Side-chain changes in an antibody Fv modelled against a bacterial DUF7352 domain-containing protein

Target sequence: MKVVWKYELNKRGIVFAKMPLGAEILSIQAQNNVPCIWALVDPEAELTDRAFETLATGEKVEDDNRRKYIGTYQMYGGEFVFHCFELLKK

Starting Fv, numbered sequentially along each chain: VH: QVQLQQSGPGLVKPSQTLSLTCGISGDSVNNPLAQFNWLRQSPSRGLEWLGRTKIFQSARNDYAVSMKSRITINPDTSRNQFSLQLNSVTPEDTAVYYCARLMLDEEYLFTIYFDVWGRGTLVTVSS VL: QSVLTQPPSASGTPGQRVTISCSGSSSNIGGNGVNWYQQVPGKPPKLLIYYNEKRSSGVSDRFSGSKSGTSASLAISGLQSEDEADYYCEAWDNSPRELVFGGGTKLTVL

Co-folded model of the target and the binder:
């Protein structure tokens, strides 16, 4: 059985979230100015760390083939626009 | 050590354009984690946000609803500064004008606040 | 007339605790964090408290903030003469999408 769980991202830069193994990232959106990832998970799977990097428009993105684009969202009515990437293991 | 240095005339005649400039040291007007703003303060209206410039947004500068028909805020990346132009001024526009940096907090809930302010410029609108 | 409502003045004697209120609506304080600024006469505002309760770097723990519903409060304990200043609350307003301030509170220390 799979369900959708929400994971809040509460800072810039690299954030680790503990997700059930095999979790599928569905989307990222701001909810009340809090960035949230929704993932399709098996609640019975063991937890593993997943890493996400948040960058503002105009910030440098390292070209090291480790980043999978997750999504873009706006905060404060568009005052800041952020881009989220998952950092994949090498 | 970020500093904001304001310049511009202190006296403007009614119906003319108020024009101010804010120089930035210790940061860049292109800083993607910051936005550069103009505010003003008067006894009758208190502290008012006027608008900001956003270089890396898909858009236009964002202005207070009450001001958007008369205001322009432009960045100047080559001089590392940003400007305010307020058209068709009246005596109600007399105020101390501030430039300020709105900064995105590094650690807490993507919060925003004004962390650096210029010294202020008194602008009087009078015949 | 400011979007956020503050009392125009407050006073206390050294050592007392003083609170300053800030009242807004669901579109600003009700849904967003509140910042507080201190302004000493002749100087620009200085960030004191951000996101309801967090103290800016170098701010004494005598200053504290809180939020409940559509209202916020700044408290100053152990009042000192150097606390005499104007205090402003500020928040993002979702409609019409702008930053809004309170009218300011002039604190007098007797």
């Amino acid at each position: 059985m799979k369900v959708v769980w929400k994971y809040e991202l509460n800072k810039r830069g690299i954030v680790f979230a503990k997700m059930p193994l095999g979790a599928e990232i569905l989307s990222i959106q701001a909810q009340n100015n809090v960035p949230c990832i929704w993932a399709l998970v098996d609640p019975e799977a063991e937890l593993t760390d997943r890493a996400f990097e948040t960058l503002a428009t105009g910030e440098k993105v390292e070209d090291d083939n480790r980043r999978k684009y997750i999504g873009t969202y706006q905060m404060y009515g568009g005052e800041f626009v952020f881009h989220c990437f998952e950092l994949l293991k090498k | 050590q970020v500093q904001l240095q304001q310049s511009g005339p202190g006296l403007v005649k009614p119906s003319q354009t108020l024009s101010l400039t804010c120089g930035i040291s210790g940061d860049s007007v292109n800083n993607p984690l910051a936005q550069f703003n103009w505010l003003r303060q008067s006894p009758s209206r208190g502290l008012e946000w006027l608008g900001r410039t956003k270089i890396f947004q898909s858009a236009r500068n964002d202005y207070a609803v009450s001001m958007k028909s008369r205001i322009t805020i432009n960045p100047d990346t080559s001089r590392n500064q940003f400007s305010l132009q307020l058209n068709s001024v009246t005596p109600e526009d007399t105020a101390v004008y501030y430039c300020a940096r709105l900064m995105l907090d590094e650690e807490y809930l993507f919060t925003i606040y004004f962390d650096v302010w210029g010294r202020g410029t008194l602008v009087t609108v009078s015949s | 007339q400011s979007v956020l409502t503050q009392p125009p003045s407050a006073s206390g004697t050294p050592g007392q605790r003083v609170t300053i209120s800030c009242s807004g609506s669901s579109s600003n304080i009700g849904g967003n964090g509140v910042n507080w600024y201190q302004q000493v006469p002749g100087k620009p505002p200085k960030l004191l408290i951000y996101y309801n309760e967090k103290r800016s770097s170098g701010v004494s723990d005598r200053f504290s903030g809180s939020k409940s519903g559509t209202s916020a409060s700044l408290a100053i304990s152990g009042l000192q003469s150097e606390d005499e200043a104007d205090y402003y609350c500020e928040a993002w307003d979702n409609s019409p999408r702008e930053l809004v301030f309170g009218g300011g509170t002039k604190l007098t220390v007797l």

All structures and binding effects here are computed estimates that would need confirming by experiment.

The first step, heavy-chain Leu104Glu with light-chain Trp92Arg, is predicted to give a worse binder than the starting design. Leu104 packs against target Arg12, Phe80 and Phe82, and Trp92 against target Tyr76 and Glu79. The variant cannot be placed reliably, but charged side chains plausibly suit these partly aromatic surfaces poorly. The starting design remains the incumbent.

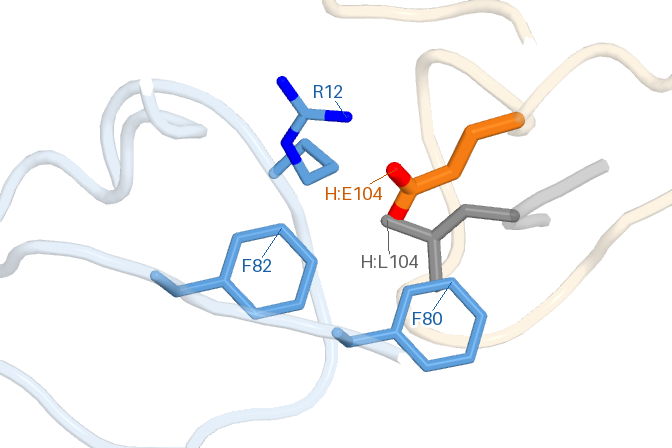
Heavy-chain Leu104Glu near target Arg12, Phe80 and Phe82, with the old side chain gray, the new one orange and target residues blue. Only one of the repeated predictions is pictured each time, with dashes for its possible hydrogen bonds; a bond that most other predictions lack is treated as absent in the text.

The bottom line on heavy-chain Leu109Gln with light-chain Asn32Asp is much poorer predicted binding. Leu109 rests on target Asn10 and shares a backbone hydrogen bond with it, while Asn32 only grazes target Asn33. No dependable pose emerges to explain the loss, and both changes are dropped.

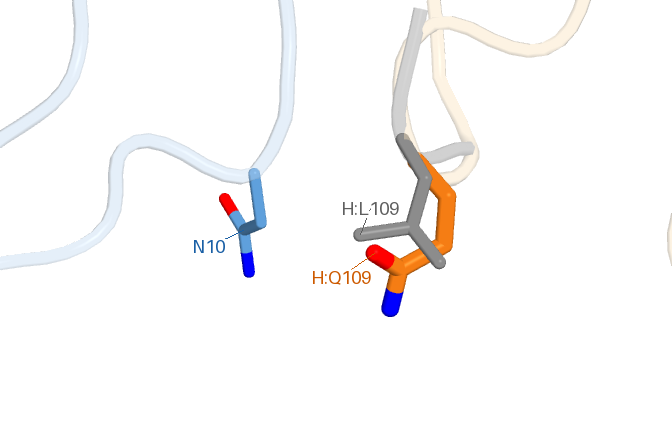
Heavy-chain Leu109Gln near target Asn10.

With heavy-chain Gln35Arg and light-chain Asn32Thr, predicted binding improves relative to the incumbent. Arg35 keeps the glutamine's hydrogen bond to the backbone of target Glu79 and its packing on target Phe80, and adds a salt bridge to Glu79. Thr32 now packs against target Asn33 and Tyr76. Either the charge pairing or the closer fit could contribute, and both changes carry forward.

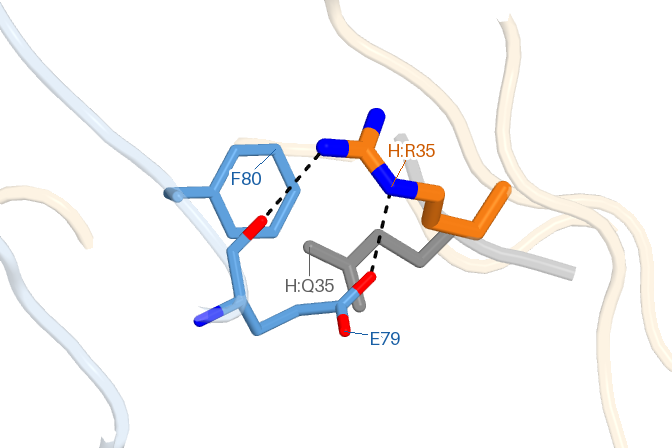
Heavy-chain Gln35Arg near target Glu79 and Phe80.

Heavy-chain Leu109Arg is computed to make a better binder. The backbone hydrogen bond with target Asn10 survives, and a second hydrogen bond replaces the leucine's packing. Nearby, heavy-chain Glu107 gains a salt bridge with target Lys11. A long, hydrogen-bonding cation appears to suit this polar stretch, and Arg109 joins the incumbent.

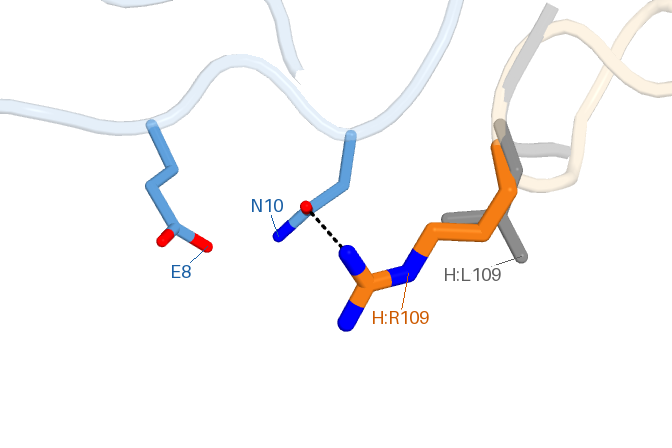
Heavy-chain Leu109Arg near target Glu8 and Asn10.

For heavy-chain Met103Ile with Glu106Asp, the net result is improved predicted binding. Neither residue at position 103 holds a steady target contact, and both acids at 106 only brush target Lys11 and Arg12. These contacts do not explain the gain, which might reflect the shape of the third heavy-chain loop. Both changes are kept.

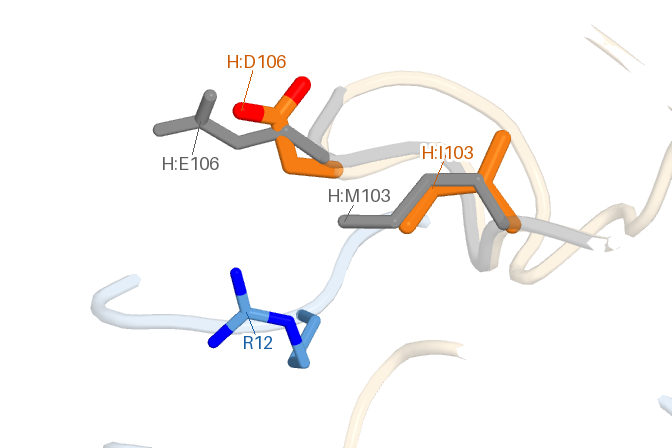
Heavy-chain Glu106Asp and Met103Ile, shown with target Arg12.

Heavy-chain Phe56Gln leaves predicted binding about level with the incumbent. The phenylalanine lies against target Gly58, whereas the glutamine makes no lasting contact. That ring contact therefore seems to contribute little. With nothing gained, Phe56 stays.

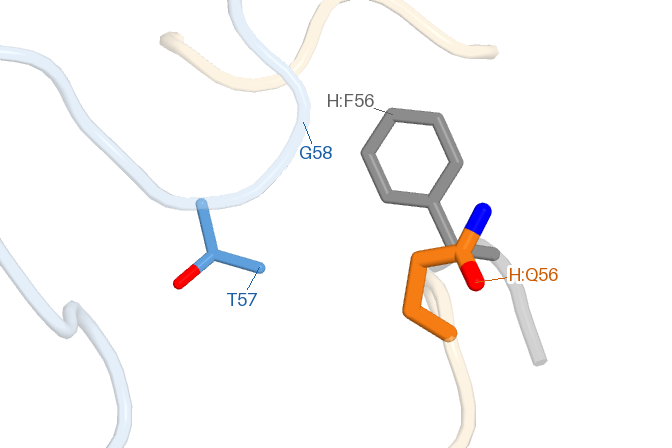
Heavy-chain Phe56Gln near target Thr57 and Gly58.

The next step, heavy-chain Leu33Gly with Arg52Tyr, gives what is expected to be a far worse binder. Glycine gives up the leucine's packing on target Arg12 and Glu59. Tyr52 offers target Glu79 a hydrogen bond in place of a salt bridge, and heavy-chain Arg35 loses its own bridge to that residue. Heavy-chain Leu104 and Asp106 gain contacts with target Arg12, apparently too little to offset the lost packing and charge pairing. Neither change is retained.

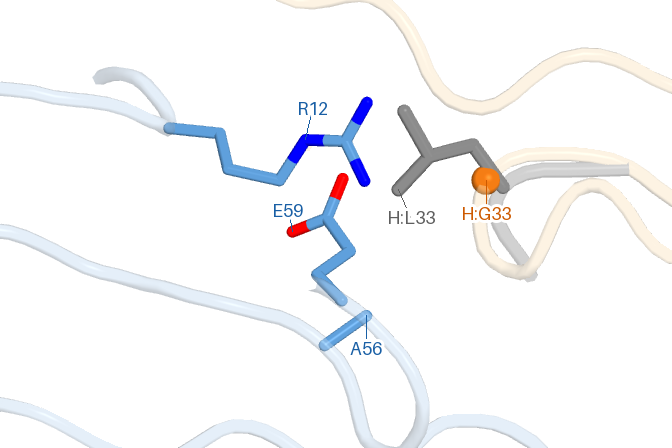
Heavy-chain Leu33Gly near target Arg12, Ala56 and Glu59.

The bottom line on heavy-chain Arg35Gln with Asp106Tyr is a large drop in predicted binding. Gln35 hydrogen-bonds to target Glu79 and still packs on target Phe80, but cannot form the salt bridge. Tyr106 leans on target Arg12, heavy-chain Pro32 and Leu33 shift partners, and the bridge from heavy-chain Glu107 to target Lys11 disappears. Removing two charges that complement the target is a plausible cause. The incumbent stands.

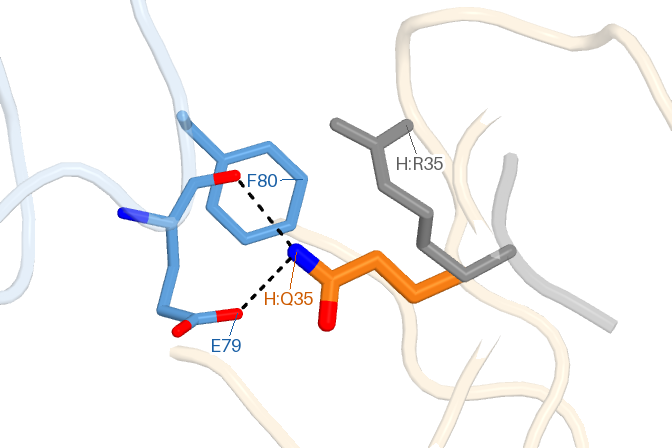
Heavy-chain Arg35Gln near target Glu79 and Phe80.

With heavy-chain Pro32Val, computed binding is essentially unchanged relative to the incumbent. Valine packs against target Gly58 and Glu59 just as proline does, suggesting that either small nonpolar side chain serves. The incumbent keeps Pro32.

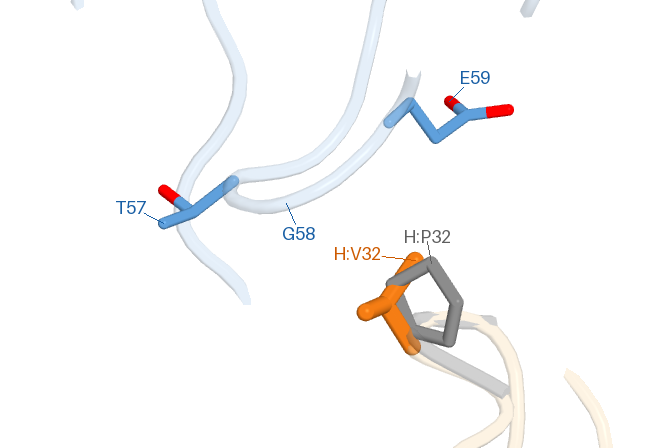
Heavy-chain Pro32Val near target Thr57, Gly58 and Glu59.

Heavy-chain Phe56Ser with Phe110Ile is modelled as a worse binder. Ser56 loses touch with target Gly58. Phe110 reaches target Asn10, Lys11, Arg12, Pro35, Thr54, Met75 and Phe82; isoleucine adds a backbone hydrogen bond with Asn10 but misses Pro35, Thr54 and Phe82. The heavy-chain Glu107 salt bridge also goes. Since glutamine is tolerated at 56, an underfilled pocket at 110 is the likelier cause, though it is not tested alone. Both changes are discarded.

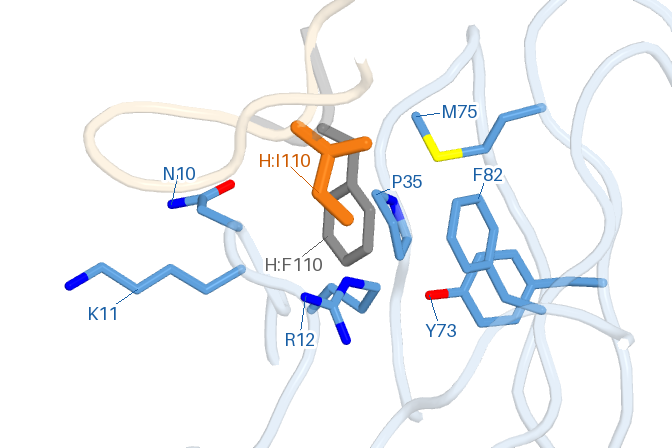
Heavy-chain Phe110Ile near target Asn10, Lys11, Arg12, Pro35, Tyr73, Met75 and Phe82.

For heavy-chain Arg35Thr, the net result is much poorer predicted binding. The short threonine scarcely reaches target Glu79 and Phe80, forfeiting the arginine's salt bridge, hydrogen bond and packing. Light-chain Asn94 also loses its hydrogen bond to the backbone of target Gly77. This single change shows that Arg35 matters, probably through both reach and charge, and the arginine stays.

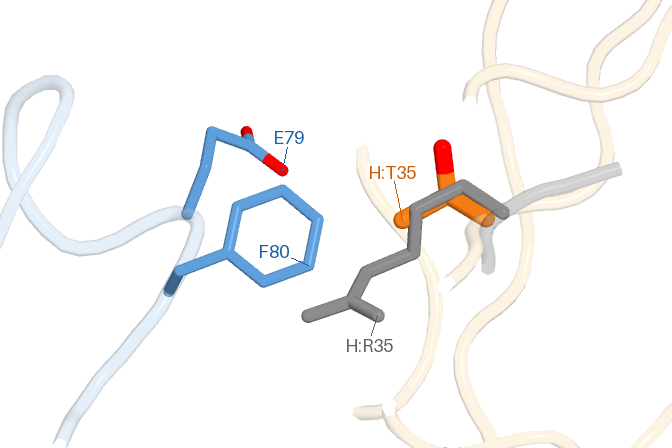
Heavy-chain Arg35Thr near target Glu79 and Phe80.

With heavy-chain Pro32Val and light-chain Asn94Leu, predicted binding is stronger than the incumbent's. Val32 contacts target Gly58 but not Glu59. Leu94 trades the hydrogen bond to target Gly77 for packing on target Tyr76. Light-chain Trp92 gains a hydrogen bond to that tyrosine's backbone, and heavy-chain Phe110 extends to target Leu9. Because Pro32Val alone is neutral, nonpolar cover of Tyr76 by Leu94 is the likelier source of the gain. The pair carries forward.

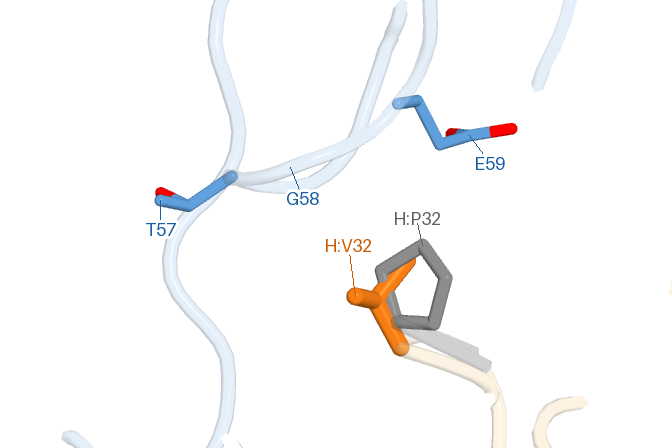
Heavy-chain Pro32Val, shown with target Thr57, Gly58 and Glu59.

Heavy-chain Glu107Asp with Tyr108Leu is predicted to yield a worse binder. Aspartate keeps the charge but loses the salt bridge to target Lys11, perhaps because it is one carbon shorter. Position 108 is marginal to the interface with either residue. Heavy-chain Arg109 also loses a hydrogen bond to target Asn10, and Phe110 its contact with target Leu9. The incumbent is unchanged.

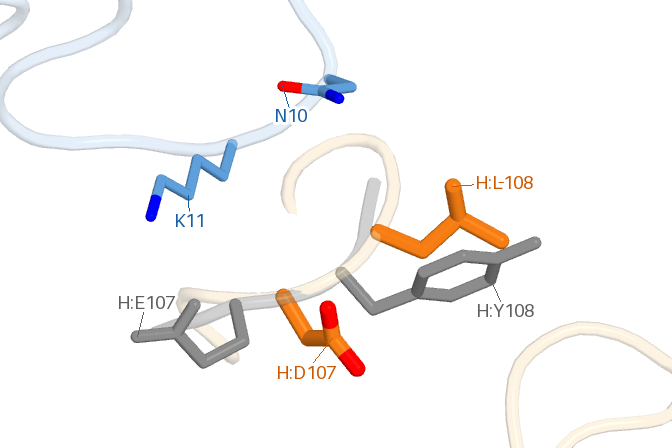
Heavy-chain Glu107Asp and Tyr108Leu near target Asn10 and Lys11.

The bottom line on heavy-chain Tyr108Trp with Phe110Pro is far poorer computed binding. Trp108 only skims target Asn10. Pro110 keeps the backbone hydrogen bond to target Tyr76, but of the phenylalanine's packing partners only target Met75 remains, and the heavy-chain Glu107 salt bridge breaks. As with isoleucine, a smaller residue appears to leave the pocket unfilled, although Trp108 may share the cost. Both are set aside.

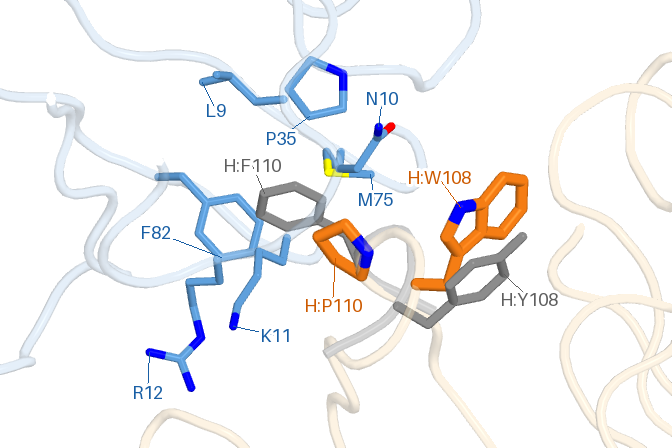
Heavy-chain Phe110Pro and Tyr108Trp near target Leu9, Asn10, Lys11, Arg12, Pro35, Met75 and Phe82.

With heavy-chain Tyr108Thr and Ile112Leu, predicted binding is greatly weakened relative to the incumbent. Thr108, like the tyrosine, grazes target Asn10 and Lys11. Leu112 preserves packing on target Tyr76 and Phe80 and adds a backbone hydrogen bond to Tyr76. Heavy-chain Phe56 and Phe110 lose touch with target Gly58 and Leu9, respectively, but such small shifts hardly explain the drop. Tyr108 may support the loop, since every pair that replaces it fares worse. Neither change is adopted.

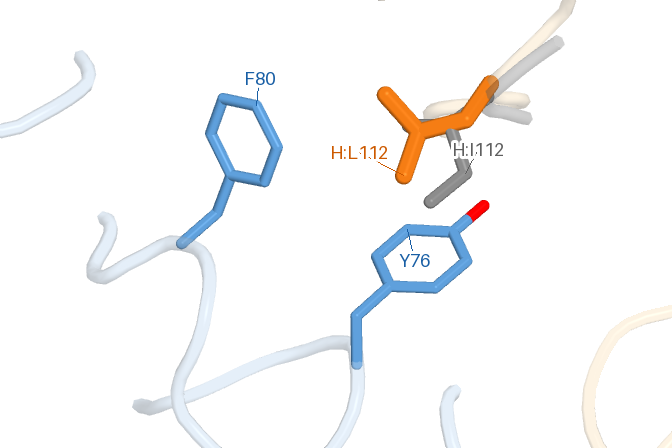
Heavy-chain Ile112Leu near target Tyr76 and Phe80.

The best design overall carries heavy-chain Pro32Val, Gln35Arg, Met103Ile, Glu106Asp and Leu109Arg with light-chain Asn32Thr and Asn94Leu. It is predicted to bind far better than the start. Its confidently modelled interface also shows salt bridges from heavy-chain Asp106 to target Arg12, heavy-chain Arg109 to target Glu8, and light-chain Arg97 to target Glu79.

Final sequence: VH: QVQLQQSGPGLVKPSQTLSLTCGISGDSVNNVLARFNWLRQSPSRGLEWLGRTKIFQSARNDYAVSMKSRITINPDTSRNQFSLQLNSVTPEDTAVYYCARLILDDEYRFTIYFDVWGRGTLVTVSS VL: QSVLTQPPSASGTPGQRVTISCSGSSSNIGGTGVNWYQQVPGKPPKLLIYYNEKRSSGVSDRFSGSKSGTSASLAISGLQSEDEADYYCEAWDLSPRELVFGGGTKLTVL

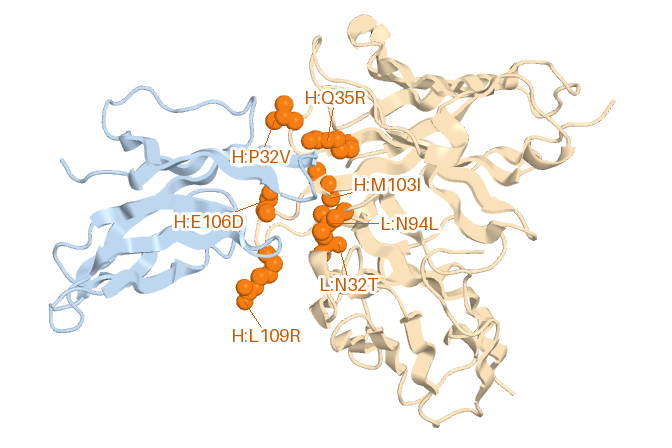
The final complex, with the target pale blue, the binder pale orange and side chains that differ from the start as orange spheres.

The predictions favor long, positive side chains around target Glu79, most clearly arginine at heavy-chain 35, alongside heavy-chain Arg52. They favor complementary charges along the target's Glu8 to Arg12 stretch, supplied by heavy-chain Arg109, Glu107 and Asp106. A large aromatic residue at heavy-chain 110 appears to suit the pocket lined by target Pro35, Met75 and Phe82. Target Tyr76 and Phe80 seem to want nonpolar cover, from light-chain Trp92 and Leu94 and heavy-chain Leu104 and Ile112. Heavy-chain 32 and 56 tolerate some variation. The predictions disfavor shortening or neutralizing the salt-bridge partners and, on evidence from paired changes only, shrinking heavy-chain Phe110 or Leu33, replacing heavy-chain Tyr108, or placing charges at heavy-chain 104 and light-chain 92.